User: The target is fibrinogen C domain-containing protein 1-like from Corticium candelabrum: MLIVKTTSTKQAFTRSKDELTRPTVMELYNPQKKVKVSADASSHGLDARCDQLSREEMKLVSAVAIVFIVSSSCNASQTNSSCCYADVIPLNCHHALILGHTVTGVYVIDPRDGLGSFPVWCDMKTNGGGWTVFQRRRDGSVNFNRGWADYREGFGTLNGEFWLGLDKIHRLATSQVLRFDLVDFDNEKRHAEYDSFTVGPLASTYLMYVGKYSGNAGDSFSRHSGYVFATKDKDSSPNCPAQYKGAWWYEVCHDSNLNGLYLKGPTDQWATGVVWKTWKGHGYSLKFTELKMRPQ

The starting minibinder has 78 residues: MTEEEVIEKMAEYWKRGDREALKELYREYARAMLKLGLTPNEAEEFIEEFAEEAGMTKEEAWNITPELMDIYYEVKKQ

Predicted starting complex, target first:
């Protein structure tokens, strides 16, 4: 049977094999020392100890405490040699940036909602910095095919692959700017931004809304606005988590699946990988993702 | 046959519940178009047009799509 393609709708077959040779990418991520966060969530007055602890803590190792203390007290805008910045726990990574912390890494933050402080990864470089990162994929080292309890609590390591946890995401995500940073296995980079991002509480099943899209990855997330979070063991979707091996704000089912299986590029496991449909389609699993938010 | 005629015929088979005729027609479509370099994304776009012509719900379209994509990959392997 002969089949003829018409131009009345979708059209042009494309053979993308004429792509020019790309320059070899030699840029590698800096291997940072593993950082373990054991931050104190107590909101008592510790500021009186600044003179002794500042010197001792520059030499001693609690990587979060060292980065936080050194960055806070040594800000040039204050010129204060005995700054007791242990009293100034930032609200989020944007607030940490405003306070003069310009080094990307782990910070302790407190949204001041009465539920205590917690560690996060702050991206202080991308597009002006101040991003609180809540998810990263990079190497497939962490299993993301997990249940509701794990997605609520968070899992992984802040220096590697991780999910921050829906309860923490909810505490941060009120009308935030949302950004996706995406990398494929040819080291091509794309991003997507949404001018608002809100995640509801547990009682709403973490109902999510986003605002207006911008970026160069295409809009693979607006479809998910107005939907609740689903995992394989708590699912109000048509079986999307079980079928596509992820956890997301599934509709029927997704244009993005960034908590999917780490399948490393092209795959015949349709729609189960680390997917951003508008960029690489449902049959491609991305190399790297970071999901991050900051105030408008 | 044109792509639109293939889509209309597949939609007819779907409405009759003739799932085997539907799959066989798609297999012949995939076989012909892979010789012309049909990509996985283009194969998925065709399925989306078929689902729209057939008047499928989102759930019906999402359920048939992996079945048809499996046929695409099967034909691609030979």
């Amino acid at each position: 049977m002969l089949i003829v393609k018409t131009t009345s709708t979708k059209q042009a077959f494309t053979r993308s094999k004429d792509e020019l040779t790309r320059p070899t990418v030699m840029e590698l991520y800096n291997p940072q020392k593993k950082v373990k966060v054991s931050a104190d969530a107590s909101s008592h007055g510790l500021d009186a100890r600044c003179d002794q602890l500042s010197r001792e803590e520059m030499k001693l190792v609690s990587a979060v405490a060292i980065v936080f203390i050194v960055s806070s007290s040594c800000n040039a805008s204050q010129t204060n040699s005995s700054c007791c910045y242990a009293d100034v726990i930032p609200l989020n990574c944007h607030h940490a940036l405003i306070l003069g912390h310009t080094v990307t890494g782990v910070y302790v933050i407190d949204p001041r909602d009465g539920l205590g402080s917690f560690p996060v990864w702050c991206d202080m470089k991308t597009n002006g910095g101040g991003w609180t990162v809540f998810q990263r994929r990079r190497d497939g080292s962490v299993n993301f095919n997990r249940g509701w309890a794990d997605y609520r609590e968070g899992f992984g390591t802040l220096n590697g692959e991780f999910w921050l946890g829906l309860d923490k995401i909810h505490r941060l995500a009120t009308s935030q700017v949302l950004r996706f940073d995406l990398v494929d296995f040819d080291n091509e980079k794309r991003h997507a931004e949404y001018d608002s991002f809100t995640v509801g509480p547990l009682a709403s099943t973490y109902l999510m809304y986003v605002g207006k899209y911008s970026g160069n990855a295409g809009d693979s997330f607006s479809r998910h606005s107005g939907y609740v979070f689903a995992t394989k063991d708590k699912d109000s979707s048509p079986n999307c988590p079980a079928q596509y091996k992820g956890a997301w704000w599934y509709e029927v089912c997704h244009d993005s699946n960034l908590n999917g299986l780490y399948l490393k590029g092209p795959t015949d496991q349709w729609a189960t990988g680390v997917v951003w449909k508008t960029w690489k389609g449902h049959g491609y699993s991305l190399k790297f993702t970071e999901l991050k938010m900051r105030p408008q | 046959m044109t792509e639109e005629e293939v889509i209309e015929k597949m939609a007819e088979y779907w409405k009759r519940g003739d799932r085997e005729a539907l799959k066989e027609l798609y297999r012949e479509y995939a076989r012909a178009m892979l010789k012309l370099g049909l990509t996985p994304n283009e194969a998925e776009e065709f399925i989306e047009e078929f689902a729209e012509e057939a008047g499928m719900t989102k759930e019906e379209a999402w359920n048939i799509t992996p079945e048809l994509m499996d046929i695409y990959y099967e034909v691609k392997k030979q």

Where do they meet?

Model: The binder's first two helices meet the target's N-terminal segment, while helices 3 and 4 face an aromatic patch around target Y244, W270 and H282. All structures and outcomes here are predicted, not measured.

User: Take T to L at position 2, E to W at 28 and M to D at 33, where the originals touch target T6, M1 and K5. Is that a downgrade?

Model: Yes, a large predicted downgrade, with no reliable pose. Losing the packing along the target's N-terminal segment may be responsible.

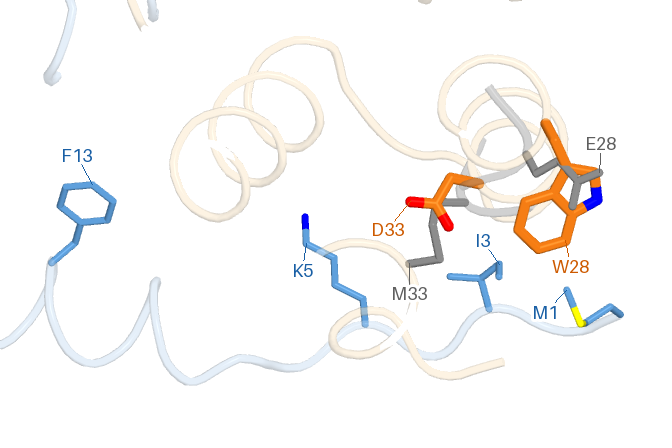
E to W at 28 and M to D at 33 (old gray, new orange) near target M1, I3 and K5 (blue). Here and below, any dashes link polar atoms that lie close in one sampled model; the discussion ignores those that don't recur across predictions.

User: Characterise E to Q at 28, L to F at 38 and E to L at 45. Only binder E28 has a steady partner, target M1.

Model: Unfavourable: predicted binding suffers. Binder Q28 keeps that partner, and F38 and L45 reach target K5 and F13. Binder W62 trades its hydrogen bond to target Y244 for one to V252's backbone, but the contacts don't clearly explain the decline.

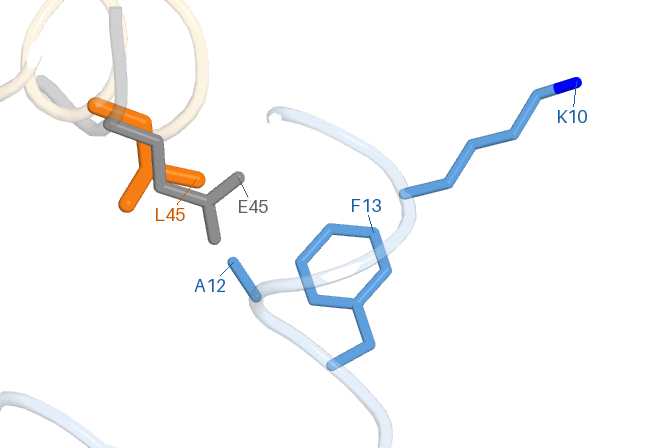
E to L at 45, with target K10, A12 and F13.

User: Binder E44 hydrogen-bonds to target W270 and H282, E48 pairs with target K277, and E59 touches target P238. Would E to Q at 44, E to V at 48 and E to Y at 59 make a poorer binder?

Model: Yes, a far poorer one is predicted, without a settled placement. One or more of these carboxylates may help anchor the binder.

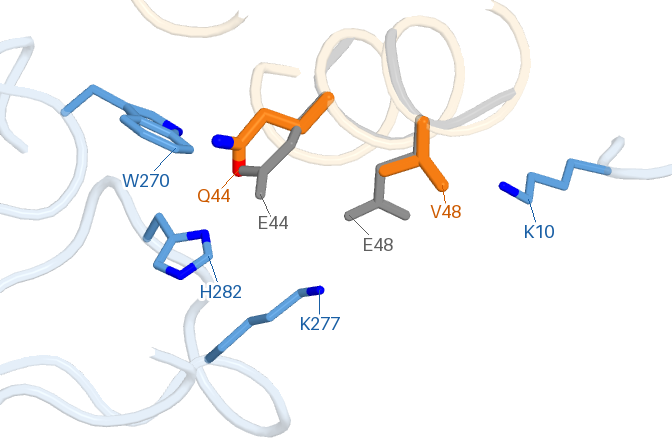
E to Q at 44 and E to V at 48, overlaid on the parent pose, with target W270, K277 and H282.

User: Where does a design with E to M at 28, T to V at 65 and Y to N at 73 stand? The originals touch target M1, W270 and D268.

Model: Behind the parent sequence in predicted binding. Binder V65 still meets target W270, but M28 and N73 lack steady partners, and E59 leaves target P238. Thinner packing is the likely cost.

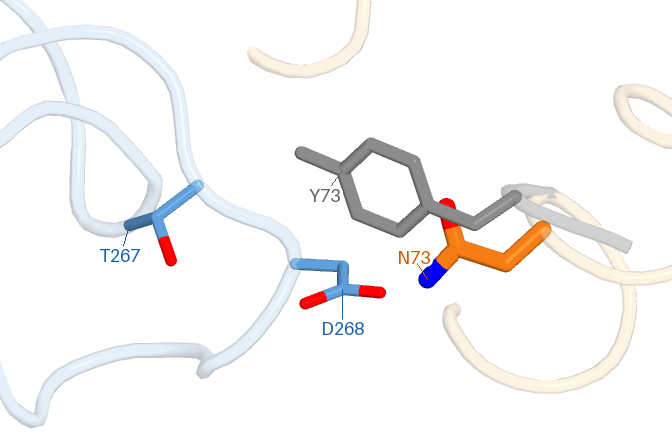
Y to N at 73, with target T267 and D268.

User: Binder M1 pairs its backbone with target L2 and V4, E3 touches target K5, and E48 bridges to target K277. Are M to S at 1, E to D at 3 and E to R at 48 a step down?

Model: Yes, a steep one in the prediction, which cannot place the binder reliably. Arginine may repel target K277, though its effect isn't isolated.

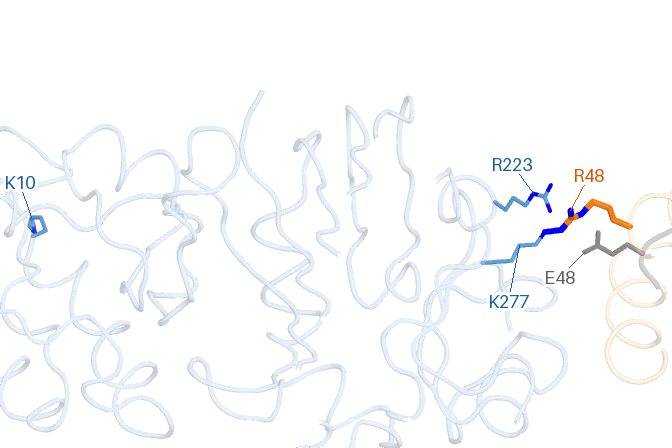
E to R at 48, with target K10, R223 and K277.

User: What is the effect of E to M at 28, E to V at 42 and W to Y at 62? The glutamates touch target M1 and F13, and the tryptophan nestles among target Y244, V252, C253, H254, W270 and H282.

Model: Very unfavourable: modelled binding drops and the pose becomes uncertain. Tyrosine probably cannot fill the space the larger indole occupies.

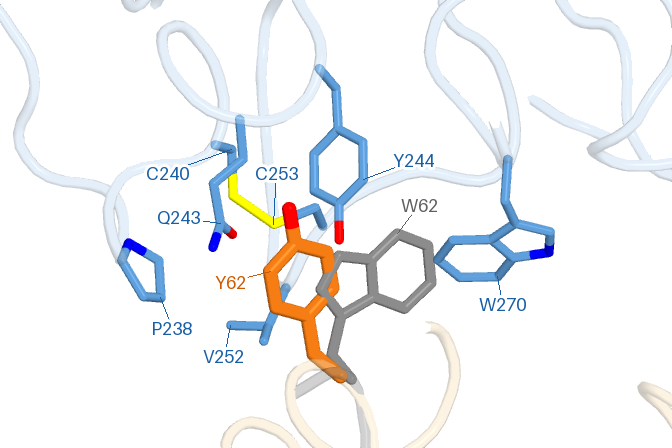
W to Y at 62, overlaid on the parent pose, with target Y244, V252 and W270.

User: Suppose V to L at 6, E to Q at 42 and Y to R at 73, replacing residues against target I3, F13 and D268. Is the binder poorer?

Model: Yes, it is expected to be much poorer. No dependable pose emerges, and the old contacts don't single out a cause.

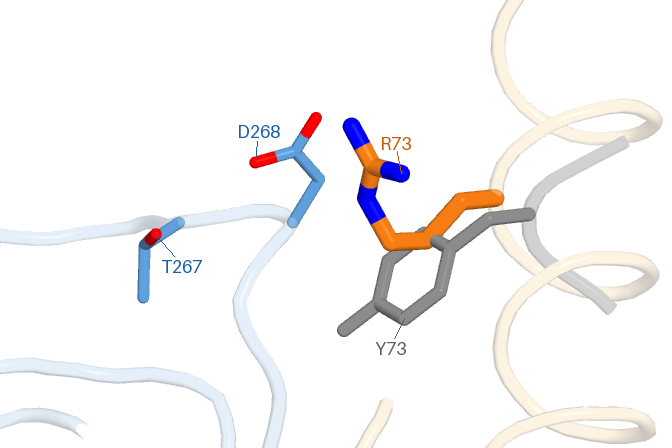
Y to R at 73, with target T267 and D268.

User: Binder E49 has no steady partner, K58 forms a salt bridge with target E251, and Y73 rests on target D268. Where do E to A at 49, K to T at 58 and Y to L at 73 leave the design?

Model: Far behind, with no convincing predicted complex. Losing the salt bridge or the aromatic ring could explain it.

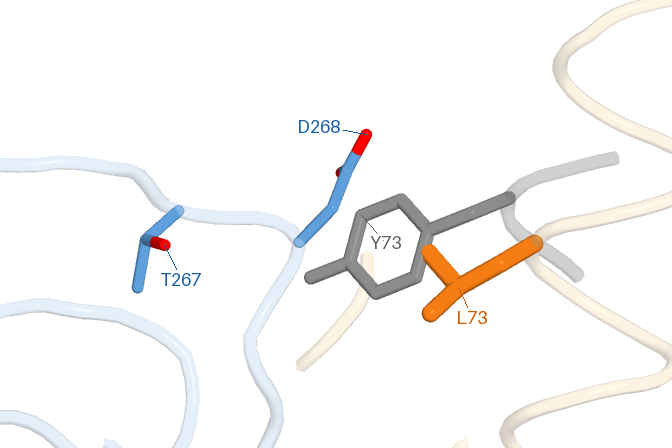
Y to L at 73, with target T267 and D268.

User: Are M to Y at 1, L to G at 25 and E to W at 42 a downgrade? The first two originals touch target M1, the third target F13.

Model: Yes, a severe computed downgrade, with the docking unresolved. Glycine may loosen helix 2, or the bulky rings may fit poorly.

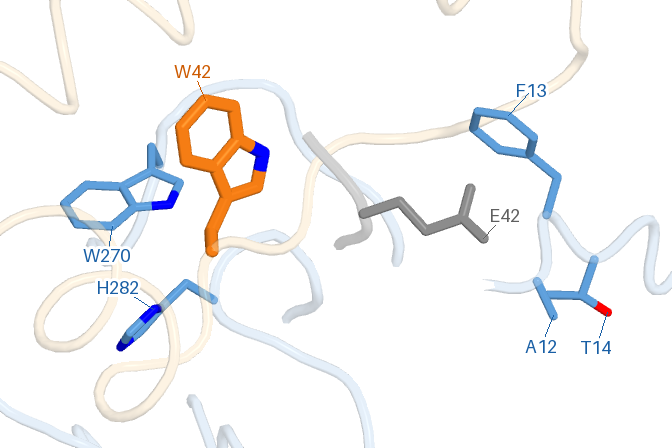
E to W at 42, overlaid on the parent pose, with target F13, W270 and H282.

User: Characterise N to D at 41, E to D at 45 and E to W at 48, all in helix 3. Binder N41 grazes target K280, G281 and H282, E45 has no steady partner, and E48 pairs with target K277.

Model: Favourable: predicted binding improves, and this becomes the parent sequence. Binder W48 lies against target L20, T21 and W270, D45 meets target F13 and forms a salt bridge with K17, and D41 brushes target G281. Binder E42 also gains a salt bridge to target K5. Together, the new packing and charge pairs plausibly outweigh losing the K277 bridge and binder W62's hydrogen bond to target Y244.

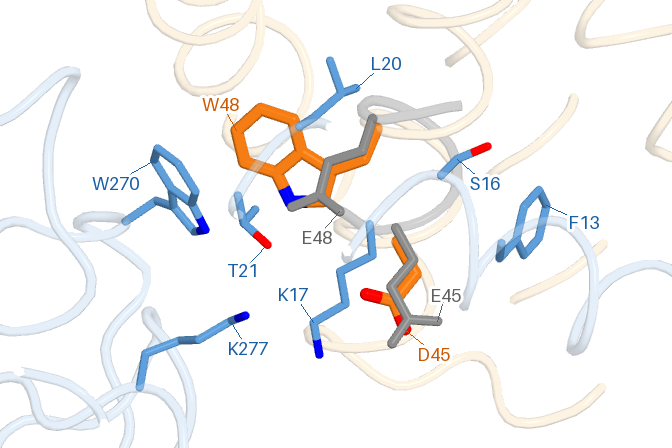
E to W at 48 and E to D at 45, with target F13, K17, L20, T21 and W270.

User: Would E to S at 3 and E to R at 44 make this new parent poorer? Binder E3 touches target K5 and T9, and E44 hydrogen-bonds to target W270 and H282.

Model: Yes, far poorer by prediction, with no trustworthy pose. Arginine cannot accept hydrogen bonds as glutamate does, which may be the problem.

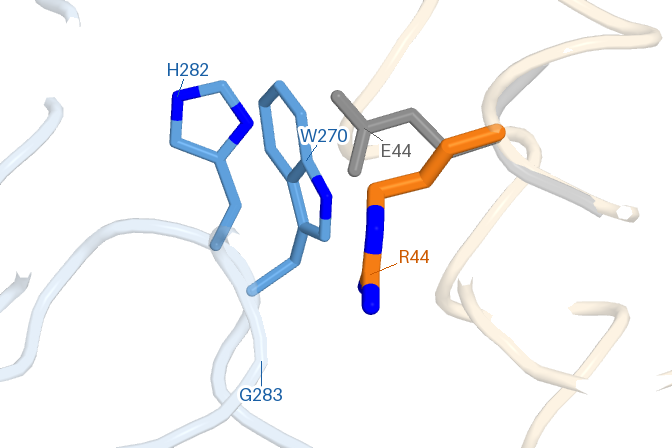
E to R at 44, overlaid on the parent pose, with target W270, H282 and G283.

User: How does a design with M to Y at 33, D to F at 41 and E to S at 44 compare? Binder M33 touches target K5, D41 skims target G281, and E44 holds target W270 and H282.

Model: It falls far behind in predicted binding, and its placement is unclear. Serine may be too short to replace glutamate's hydrogen bonds.

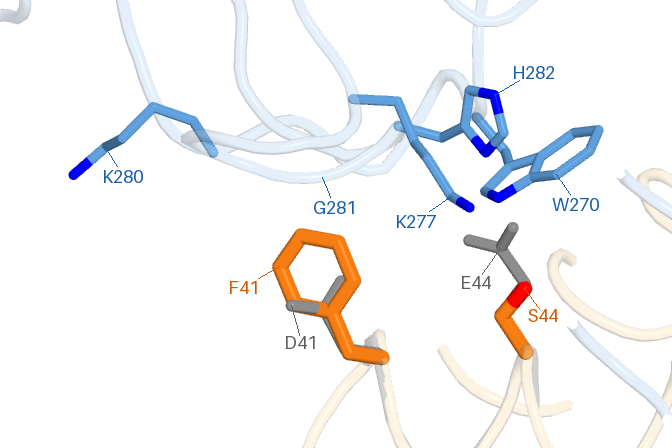
D to F at 41 and E to S at 44, overlaid on the parent pose, with target W270, G281 and H282.

User: Are E to V at 3, E to A at 44 and E to K at 52 a downgrade? The first two glutamates have the partners just described, and binder E52 hydrogen-bonds to target S16, near target E19.

Model: Yes, a large predicted downgrade, without a credible pose. Every design lacking binder E44 fares this way, suggesting it matters, though other changes always accompany its loss.

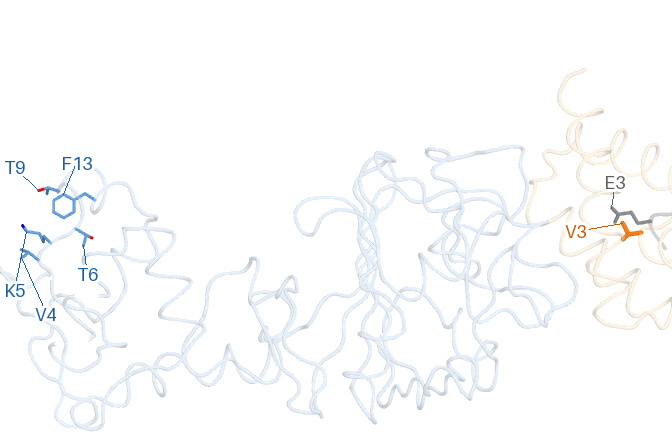
E to V at 3, with target V4, K5 and T9.

User: What is the effect of M to N at 33 and P to H at 66, where the originals touch target K5 and W270?

Model: Favourable: modelled binding improves, and both changes are kept. Binder N33 hydrogen-bonds to the backbone of target I3 and K5, while H66 hydrogen-bonds to target Y244 and sits against it and W270. The pose shifts, and binder M1 and T2 give up some contacts. The new hydrogen bonds may account for the gain, and removing proline may also steady helix 4.

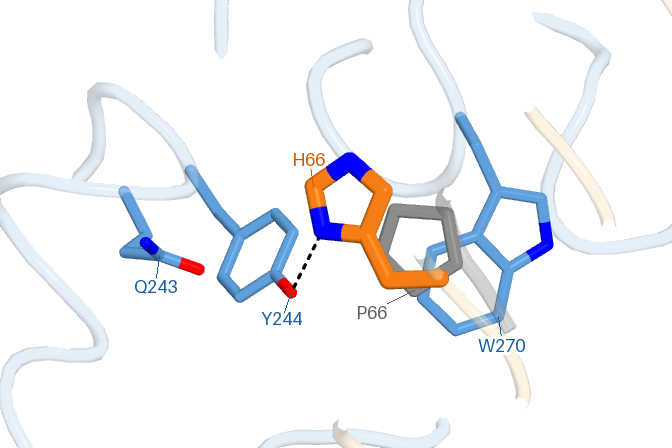
P to H at 66, with target Q243, Y244 and W270.

User: Which design is best overall?

Model: That one, predicted to bind far better than the start. It carries N33, D41, D45, W48 and H66: MTEEEVIEKMAEYWKRGDREALKELYREYARANLKLGLTPDEAEDFIWEFAEEAGMTKEEAWNITHELMDIYYEVKKQ

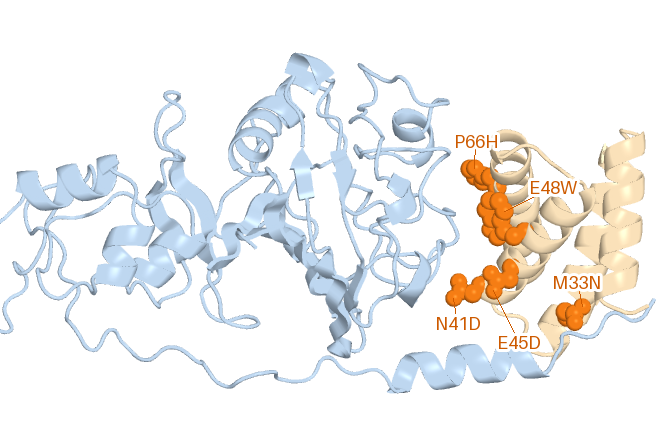
The final complex, target pale blue and binder pale orange, with side chains differing from the start as orange spheres.

User: What does this target want from a binder?

Model: At the target's aromatic patch, the predictions favour a large indole at binder position 62, a carboxylate at 44 and a hydrogen-bonding ring at 66. Around these, binder K58 and K77 pair with target E251 and D268, and binder Y73 meets target T267 and D268. Along the target's N-terminal segment, they favour hydrophobic packing from binder V6 and Y29, a backbone-binding amide at 33 and an acid at 42. Binder D41, D45 and W48 help as a group, though none holds a steady contact in the final pose.

No change is tested alone, so these preferences are inferences. The predictions argue against shrinking binder W62, replacing E42, E44 or Y73, or putting a positive charge at 48.